Researcher: The target is a CheW-like domain-containing protein from Gammaproteobacteria.

Target sequence: MSNVTTLTTASDELPTQVASLMLPICEHFLLLPNVSVAEIIGCPTIEAVKNKPKWFLGFIEWRSIHVPIISFEIANGMDPSKVSEPRRVAVLNGITGDNGLPFFCLATQGIPRLTRVYTETIVESESAEGDLEFMRVIVNGEDAVIPEVEKLEAMISDNL

Starting minibinder: EEEEEEEDEEDEEELRRFQREFIIEQLRELMAFVGGDEEIAELLAAFEKGEAGDDTLDEFYEFIGDYKDLLKLYNAVLKRLARLVRRRRAQ

Modelled complex:
Amino acid sequence: MSNVTTLTTASDELPTQVASLMLPICEHFLLLPNVSVAEIIGCPTIEAVKNKPKWFLGFIEWRSIHVPIISFEIANGMDPSKVSEPRRVAVLNGITGDNGLPFFCLATQGIPRLTRVYTETIVESESAEGDLEFMRVIVNGEDAVIPEVEKLEAMISDNL
Amino acid sequence: EEEEEEEDEEDEEELRRFQREFIIEQLRELMAFVGGDEEIAELLAAFEKGEAGDDTLDEFYEFIGDYKDLLKLYNAVLKRLARLVRRRRAQ
């Protein structure tokens, strides 16, 4: 039995780069820090639920817990009829804490690519279009969307 | 009507390799940020040796949960990096 010591930041400087994922979804990549994602898994059986918004796909079982799975595309405003069946699932670490949502899942279209984001490798591309978009960017020549993860977590918690 | 179960197994193995390398990258980033940590080093060594079983994975996920403030920090840093660049792609 070991206690993990919570380290306060010892750094005088913020990181100047972030190891990140380009997570494939329909028509876009989501750009997320690596540490935000716990695991990429195959697409298990989704336990559908009644009386939830269309973006709330249901629950999956991951490591013996039930975890909500959602469609970012639908939550962000895409017509559900345009969203393909998921090929993979990304399990994300909840980051807001106060919501009591330790994990949640995004339905995805494949295995992400690893990338590293520097000030020199990222530029803003076009204006954000959906409610869950912080910014649209180009990273190493590829278009991506930085999502509003905290807003998404709140939406999920409000619909549990 | 026959599913290609052999491709499904190769996809699963590819995914497992991705996940292992992905966890290694996370631990390296955390170690660099916190300036060294014996527990991170032990986890990293186990994953690098290919000796990380279910117990080690459980330990990793509990460990990451204890660093939630750092997870928030990395998300904020990504957003800041995105905002610092005003230039479009150069001519």
């Amino acid at each position: 039995m070991s206690n993990v010591t919570t380290l306060t930041t010892a750094s005088d400087e913020l990181p100047t780069q972030v190891a990140s994922l380009m997570l494939p979804i329909c028509e876009h990549f989501l750009l997320l820090p690596n540490v935000s994602v716990a695991e990429i898994i195959g697409c298990p059986t989704i336990e559908a639920v009644k009386n939830k918004p269309k973006w709330f796909l249901g629950f999956i079982e991951w490591r013996s817990i039930h975890v909500p799975i959602i469609s970012f595309e639908i939550a962000n405003g895409m017509d559900p009829s345009k969203v393909s069946e998921p090929r993979r699932v990304a399990v994300l670490n909840g980051i807001t804490g106060d919501n009591g949502l330790p994990f949640f899942c995004l339905a995805t279209q494949g295995i992400p690519r690893l990338t590293r984001v520097y000030t020199e490798t990222i530029v803003e591309s076009e204006s954000a279009e959906g409610d869950l978009e912080f910014m649209r960017v180009i990273v190493n020549g590829e278009d991506a969307v930085i999502p509003e993860v905290e807003k998404l977590e709140a939406m999920i918690s409000d619909n549990l | 009507e026959e599913e290609e179960e052999e491709e499904d197994e190769e996809d699963e193995e590819e995914l497992r390799r991705f996940q292992r390398e992905f966890i290694i990258e996370q631990l390296r980033e955390l170690m660099a940020f916190v300036g060294g940590d014996e527990e991170i080093a032990e986890l990293l060594a186990a994953f690098e040796k290919g000796e990380a079983g279910d117990d080690t994975l459980d330990e990793f996920y509990e460990f990451i949960g204890d660093y939630k403030d750092l997870l928030k920090l990395y998300n904020a840093v990504l957003k800041r990096l995105a905002r610092l660049v005003r230039r479009r792609r150069a001519q």

Modeller: All structures and binding effects here are computed predictions, not experimental measurements.

Researcher: What's the likely effect of Leu15Ile with Lys79Ser in the binder?

Modeller: Likely a loss in binding, so neither edit stays. In helix 1, Leu15 packs against target Ile40, Ile41, Arg88 and Ile111, and isoleucine loses Ile40. In helix 4, Ser79 still meets target Phe134 but has no charge to keep lysine's salt bridge with Glu148. Either loss could be responsible.

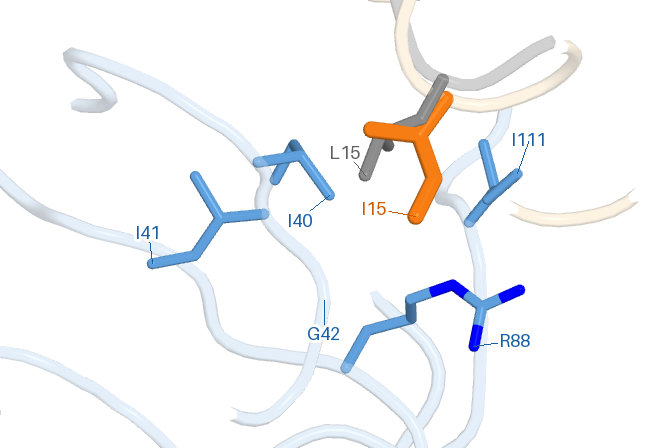
Leu15Ile beside target Ile40, Ile41, Arg88 and Ile111, with the old side chain gray, the new one orange and target residues blue. These views use one predicted model apiece and draw its polar contacts as dashes; a bond that most other predictions lack is treated as absent in the text.

Researcher: Does Asn75Ile with Leu81Ile weaken the binder's hold?

Modeller: No, the predicted hold becomes firmer, and this variant becomes the working design. In helix 4, Ile75 keeps target Ile95 and adds Pro33, nonpolar neighbours that plausibly suit it better than asparagine. Ile81 keeps target Val117 and trades Thr16 for Gln17, Tyr118 and Thr119. Broader packing at either position may help.

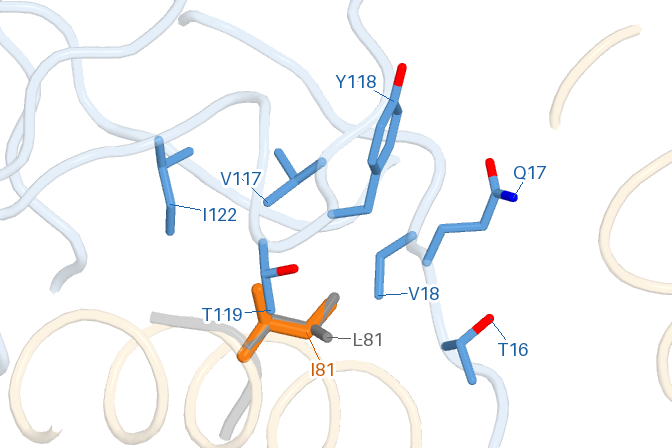
Leu81Ile among target Thr16, Gln17, Val117, Tyr118 and Thr119.

Researcher: What happens to binding with Glu21Met and Lys68Val?

Modeller: It likely stays put, so the working design stands. Methionine rests on target Leu114 just as glutamate does. In helix 4, Val68 gives up lysine's hydrogen bond to the target's Gly94 backbone and packs against Ile95 and Gly97, perhaps an even exchange.

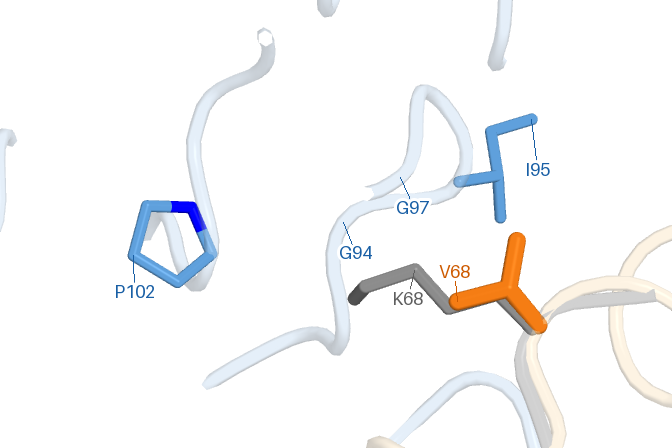
Lys68Val near target Gly94, Ile95 and Gly97.

Researcher: Does the variant with Ile75Phe and Arg86Lys bind better or worse than the working design?

Modeller: Neither; the prediction is about the same, and both are left out. The larger Phe75 keeps target Pro33 and Ile95 and also reaches Leu32, Ser36 and Val149. Lys86 still lies against target Glu124 and Met135 but loses arginine's salt bridge with Glu124, which may offset the extra packing.

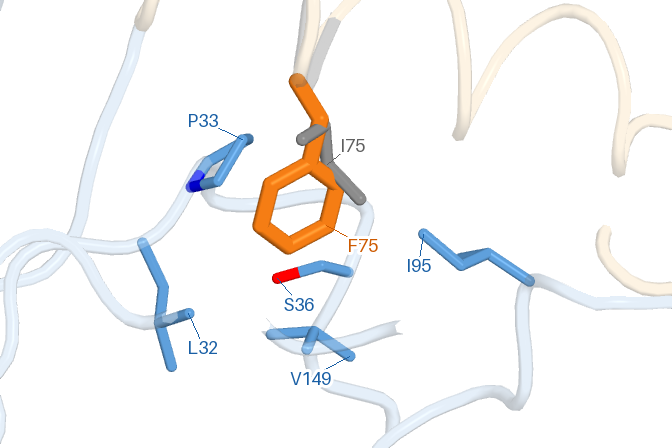
Ile75Phe with target Leu32, Pro33, Ser36, Ile95 and Val149.

Researcher: Any binding penalty from Lys68Arg with Val85Ser?

Modeller: None predicted, and no bonus either, so nothing is carried forward. Arg68 retains the bond to the target's Gly94 backbone and adds packing there and on Ile95 and Gly97. Late in helix 4, Ser85 loses valine's contacts with target Thr119 and Val123, but its hydroxyl bonds to the Ile122 backbone.

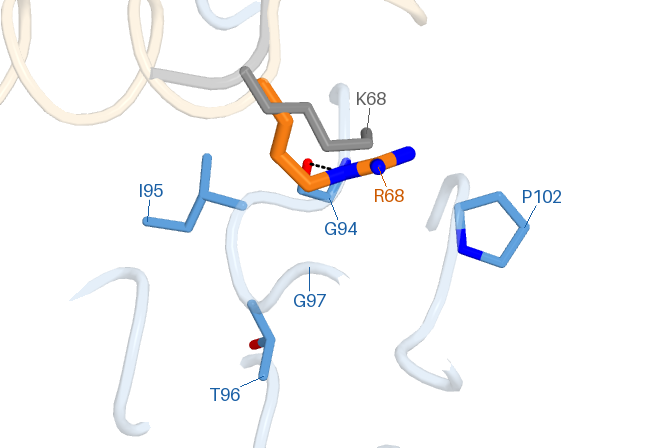
Lys68Arg alongside target Gly94, Ile95 and Gly97.

Researcher: Is the variant with Glu12Gln, Tyr67Ile, Ala82Leu and Arg88Lys worth pursuing?

Modeller: No, it is predicted to bind worse. Leu82 extends beyond target Met135 to Ile122, Phe134 and Ile146, but the other positions lose their grip. Gln12 drops a salt bridge with target Arg88. In the binder's loops, Ile67 loses target Leu7, and Lys88 loses a bond to the target's Thr119 backbone. Those losses may outweigh the leucine's packing.

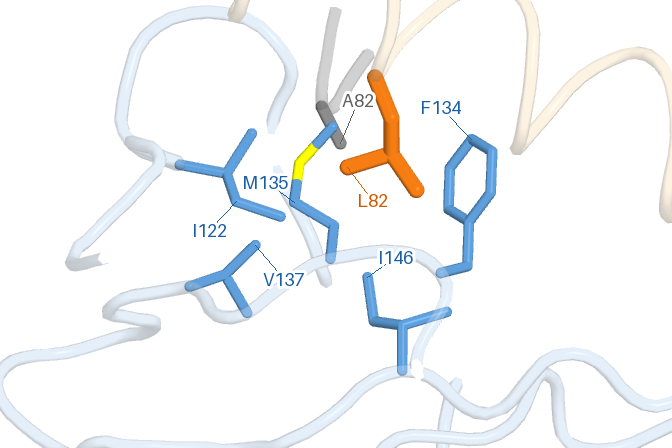
Ala82Leu among target Ile122, Phe134, Met135 and Ile146.

Researcher: What's the likely effect of Glu14Leu with Glu29Lys?

Modeller: Likely a large loss in binding, and the pair is rejected. In the working design's helix 1, Glu14 packs on target Ile111 and Glu29 forms a salt bridge with target Arg116. Lysine might turn that attraction into repulsion, but the variant cannot be placed reliably on the target, so its contacts are unknown.

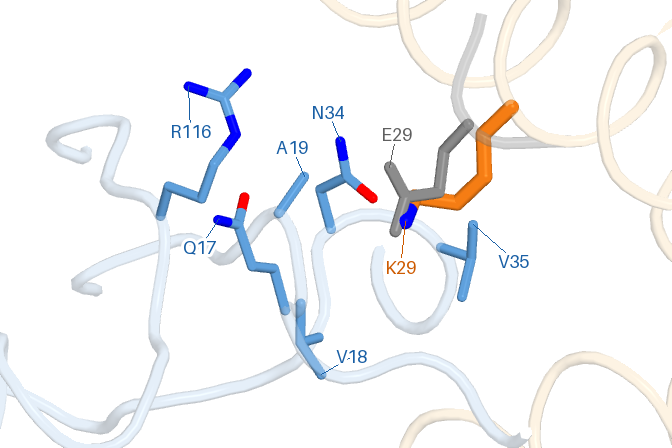
Glu29Lys with target Ala19, Val35 and Arg116.

Researcher: Do Leu15Phe, Gln19Glu, Gly53Thr and Lys79Arg together loosen the hold?

Modeller: No, the modelled hold is about the same, and the working design remains. Phe15 keeps target Ile40, Arg88 and Ile111 but loses Ile41. Glu19 forfeits glutamine's bond to the target's Ile40 backbone and brings a negative charge near Glu39. Arg79 bridges to target Glu150 as well as Glu148, possibly compensating. Loop position 53 makes no lasting contact either way.

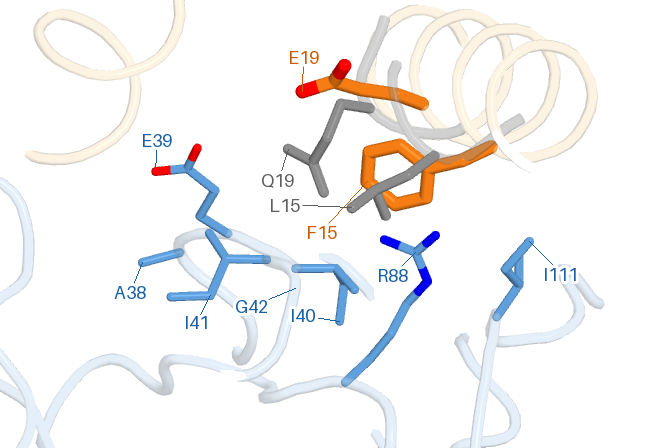
Leu15Phe and Gln19Glu near target Glu39, Ile40, Ile41, Arg88 and Ile111.

Researcher: What happens with Val34Leu, Lys79Arg, Val85Glu and Arg89Pro?

Modeller: Binding likely stays level, and none is adopted. Position 34 only grazes the target with either side chain, and Pro89 loses a similarly faint contact. Arg79 keeps target Phe134 but swaps the Glu148 salt bridge for a bond to the Pro147 backbone. Glu85 holds target Thr119 and Ile122 while losing Val123.

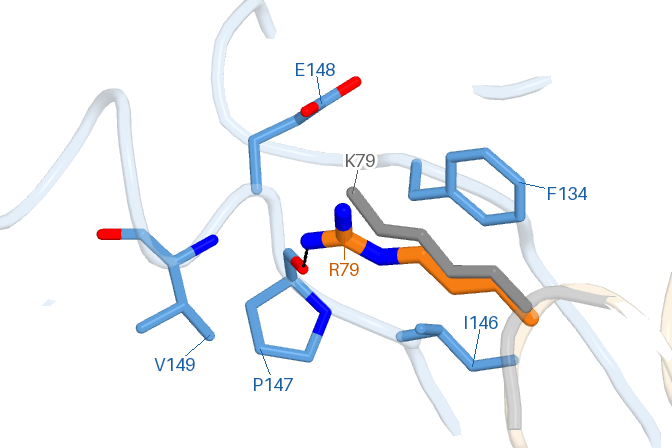
Lys79Arg beside target Phe134, Pro147 and Glu148.

Researcher: Is binding better or worse with Gln19Lys and Gly35Ile?

Modeller: Worse; predicted binding drops, so both are discarded. Lys19 gains a salt bridge with target Glu39 but loses the Ile40 backbone bond. The Glu19 variant loses that bond too without a drop, so the contacts don't settle the cause. Ile35 loses a marginal contact with target Ala10, and replacing a flexible glycine might strain the binder's loop.

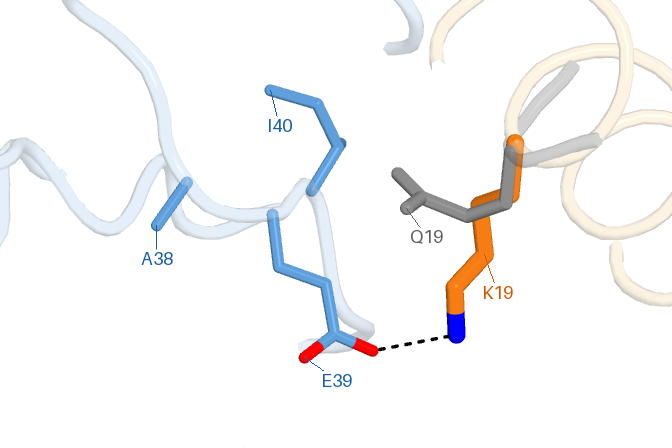
Gln19Lys next to target Ala38, Glu39 and Ile40.

Researcher: Any penalty from Phe22Lys with Ala32Arg?

Modeller: None; it's a predicted bonus, and both join the working design. In helix 1, Lys22 preserves phenylalanine's packing on target Leu21, Asn34 and Val37, and adds hydrogen bonds to Asn34 and the Val37 backbone. A long carbon chain with a polar tip may suit this mixed surface. Arg32, where alanine makes no stable contact, sits near the like charge of target Arg116. Lysine seems the likelier contributor, though it isn't tested alone.

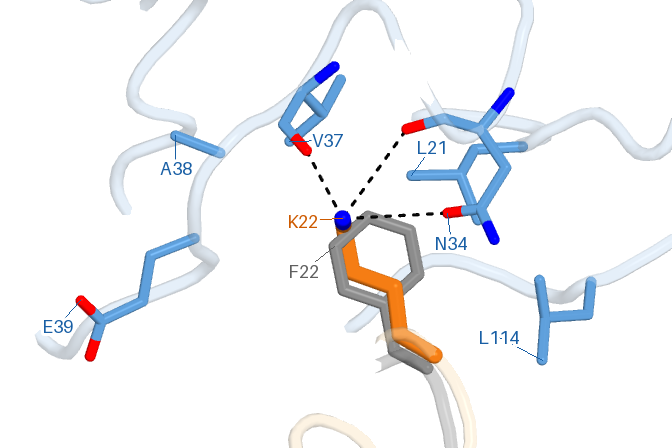
Phe22Lys against target Leu21, Asn34 and Val37.

Researcher: Is Lys68Pro with Lys79Arg worth pursuing?

Modeller: Not for binding; the prediction is essentially unchanged, so the pair is set aside. Pro68 loses lysine's contacts with target Gly94 and Gly97, which suggests they are dispensable. Arg79 stays on target Phe134 and moves the salt bridge from Glu148 to Glu150.

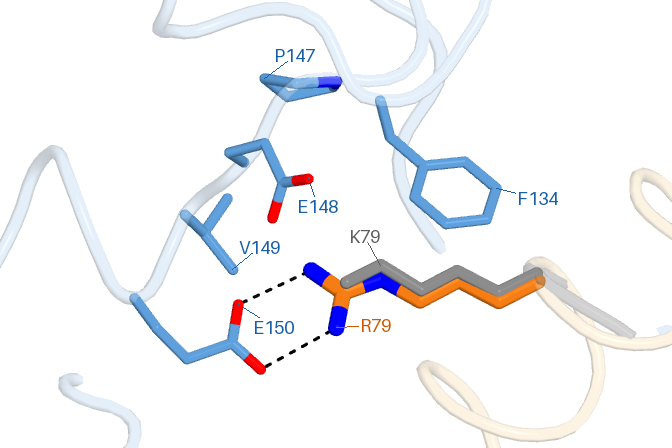
Lys79Arg with target Phe134, Glu148 and Glu150.

Researcher: What's the likely effect of Phe18Lys with Asp66Lys?

Modeller: Likely weaker binding, so the working design stays. In helix 1, Phe18 sits among target Leu21, Ile40, Ile111 and Pro112, and lysine retains only Ile111. This nonpolar patch probably favors a broad ring over a charged chain. Asp66, in helix 3, has only a glancing contact with target Val4 to lose, making position 18 the stronger suspect.

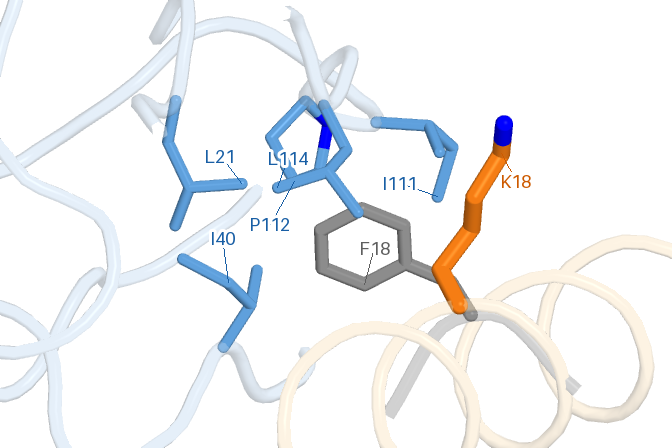
Phe18Lys among target Leu21, Ile40, Ile111 and Pro112.

Researcher: Do Glu3Tyr, Leu15Asn, Lys68Pro and Arg89Pro reduce the hold?

Modeller: No, the hold is expected to strengthen, and all four enter the working design. Asn15 gives up packing on target Ile40 and Ile41, but bonds to the Ile40 backbone and lies against Arg88 and Ile111. Pro68 exchanges the target Gly94 bond for packing on Ile95, keeping Gly97. Pro89 loses a bond to the target's Ser125 backbone, and position 3 stays off the interface. Each proline appears earlier without a gain, which hints at Asn15 without isolating it.

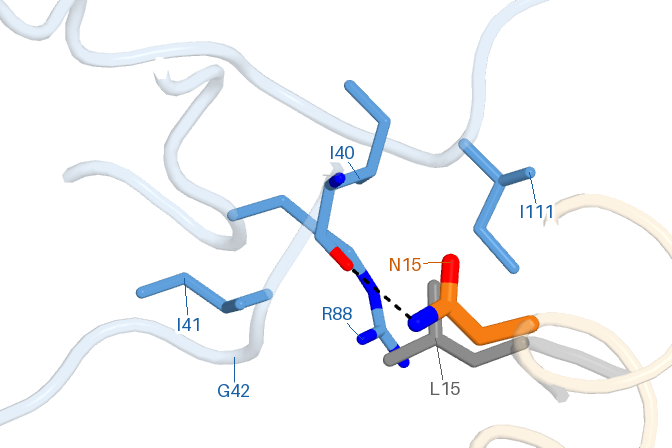
Leu15Asn beside target Ile40, Ile41, Arg88 and Ile111.

Researcher: What happens to binding with Tyr61Ile and Tyr74Ile?

Modeller: It likely goes up, and both are carried forward. In helix 3, Ile61 keeps target Trp62 and Arg63 and gains Phe103, while losing Ala38 and tyrosine's hydrogen bond to Glu39. In helix 4, Ile74 keeps target Pro33 and Val35 but loses Val18. These losses don't explain a gain. Smaller side chains may let the binder settle differently, as its Phe18 now reaches target Leu114 and its Gln26 bonds to the target's Asn34 backbone.

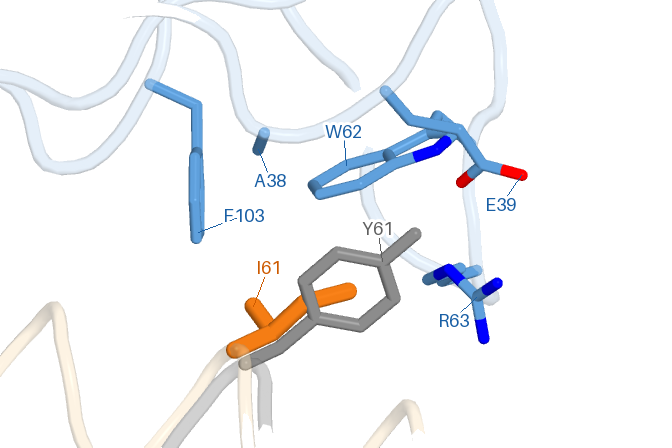
Tyr61Ile with target Glu39, Trp62, Arg63 and Phe103.

Researcher: Does Ile74Gln with Lys79Arg bind better or worse?

Modeller: Neither; computed binding is about the same, so neither is kept. Gln74 covers target Pro33 and Val35 and regains Val18, suggesting that a polar side chain can also pack here. Arg79 adds target Glu150 to the Glu148 salt bridge, with no evident net benefit.

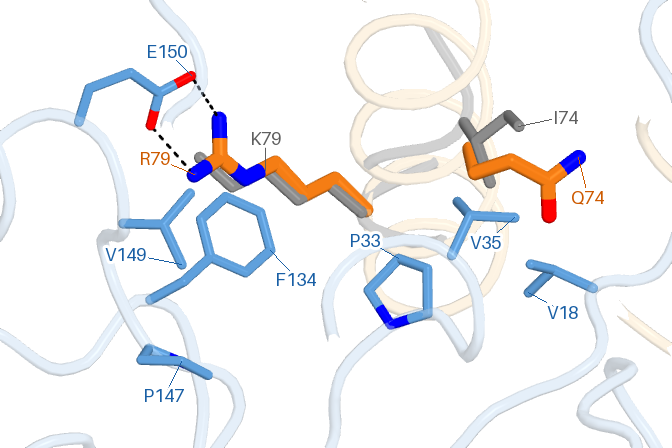
Ile74Gln and Lys79Arg near target Val18, Pro33, Val35, Phe134 and Glu150.

Researcher: Any penalty from Glu7Phe with Leu84Gly?

Modeller: None expected, nor any bonus, and the working design stands. Position 7 makes no steady contact with either residue. Gly84 removes leucine's packing on target Thr119, and binder Ile81 and Val85 lose that contact too, so it may contribute little.

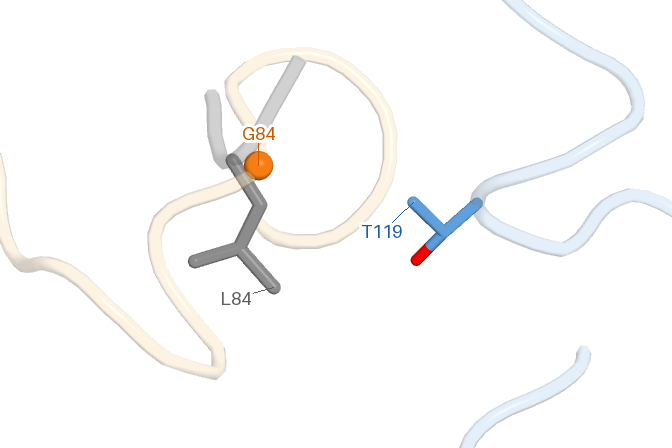
Leu84Gly beside target Thr119.

Researcher: Which design is best overall?

Modeller: The working design reached with Tyr61Ile and Tyr74Ile. It also carries Glu3Tyr, Leu15Asn, Phe22Lys, Ala32Arg, Lys68Pro, Asn75Ile, Leu81Ile and Arg89Pro. It is predicted to bind far better than the start, with a confidently modelled interface.

Final sequence: EEYEEEEDEEDEEENRRFQREKIIEQLRELMRFVGGDEEIAELLAAFEKGEAGDDTLDEFIEFIGDYPDLLKLIIAVLKRIARLVRRRPAQ

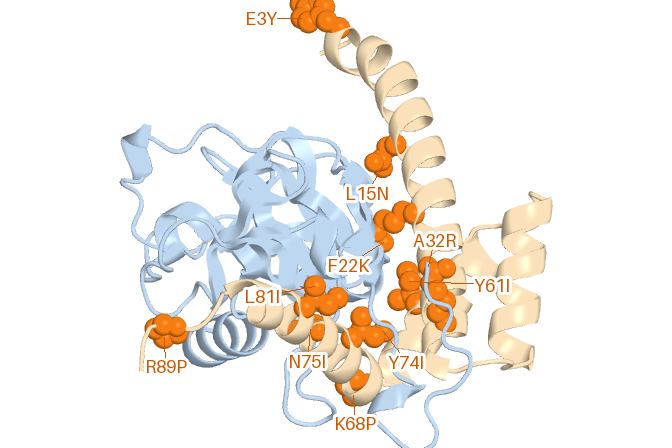
The final complex, with the target pale blue, the binder pale orange and side chains that differ from the start as orange spheres.

Researcher: What does this target want from a binder?

Modeller: The predictions favor an interface carried mainly by binder helices 1 and 4, though edits come in groups, so individual roles are inferred. On helix 1, they favor an aromatic residue at 18 for the target's Ile40 and Ile111 patch. They also favor side chains that bond to target backbone: Asn15 and Gln19 to Ile40, and Lys22 and Gln26 around Asn34 and Val37. An acidic residue at 29 complements target Arg116.

On helix 4, the favored design has isoleucines at 74 and 75 around target Pro33 and at 81 by Val117, with a positive charge at 79 near Glu148. Leu71 and Leu78 pack against the target too, but are never varied. On helix 3, Ile61 meets target Trp62 and Phe103. Binder positions 68 and 85 appear tolerant.

Above all, the predictions argue against Glu14Leu with Glu29Lys. They also disfavor the variants with lysine at 18 or 19 or serine at 79, and the one that strips contacts from 12, 67 and 88. Extra bulk at 75 or 82, or another salt bridge at 79, brings no predicted gain in the combinations tried.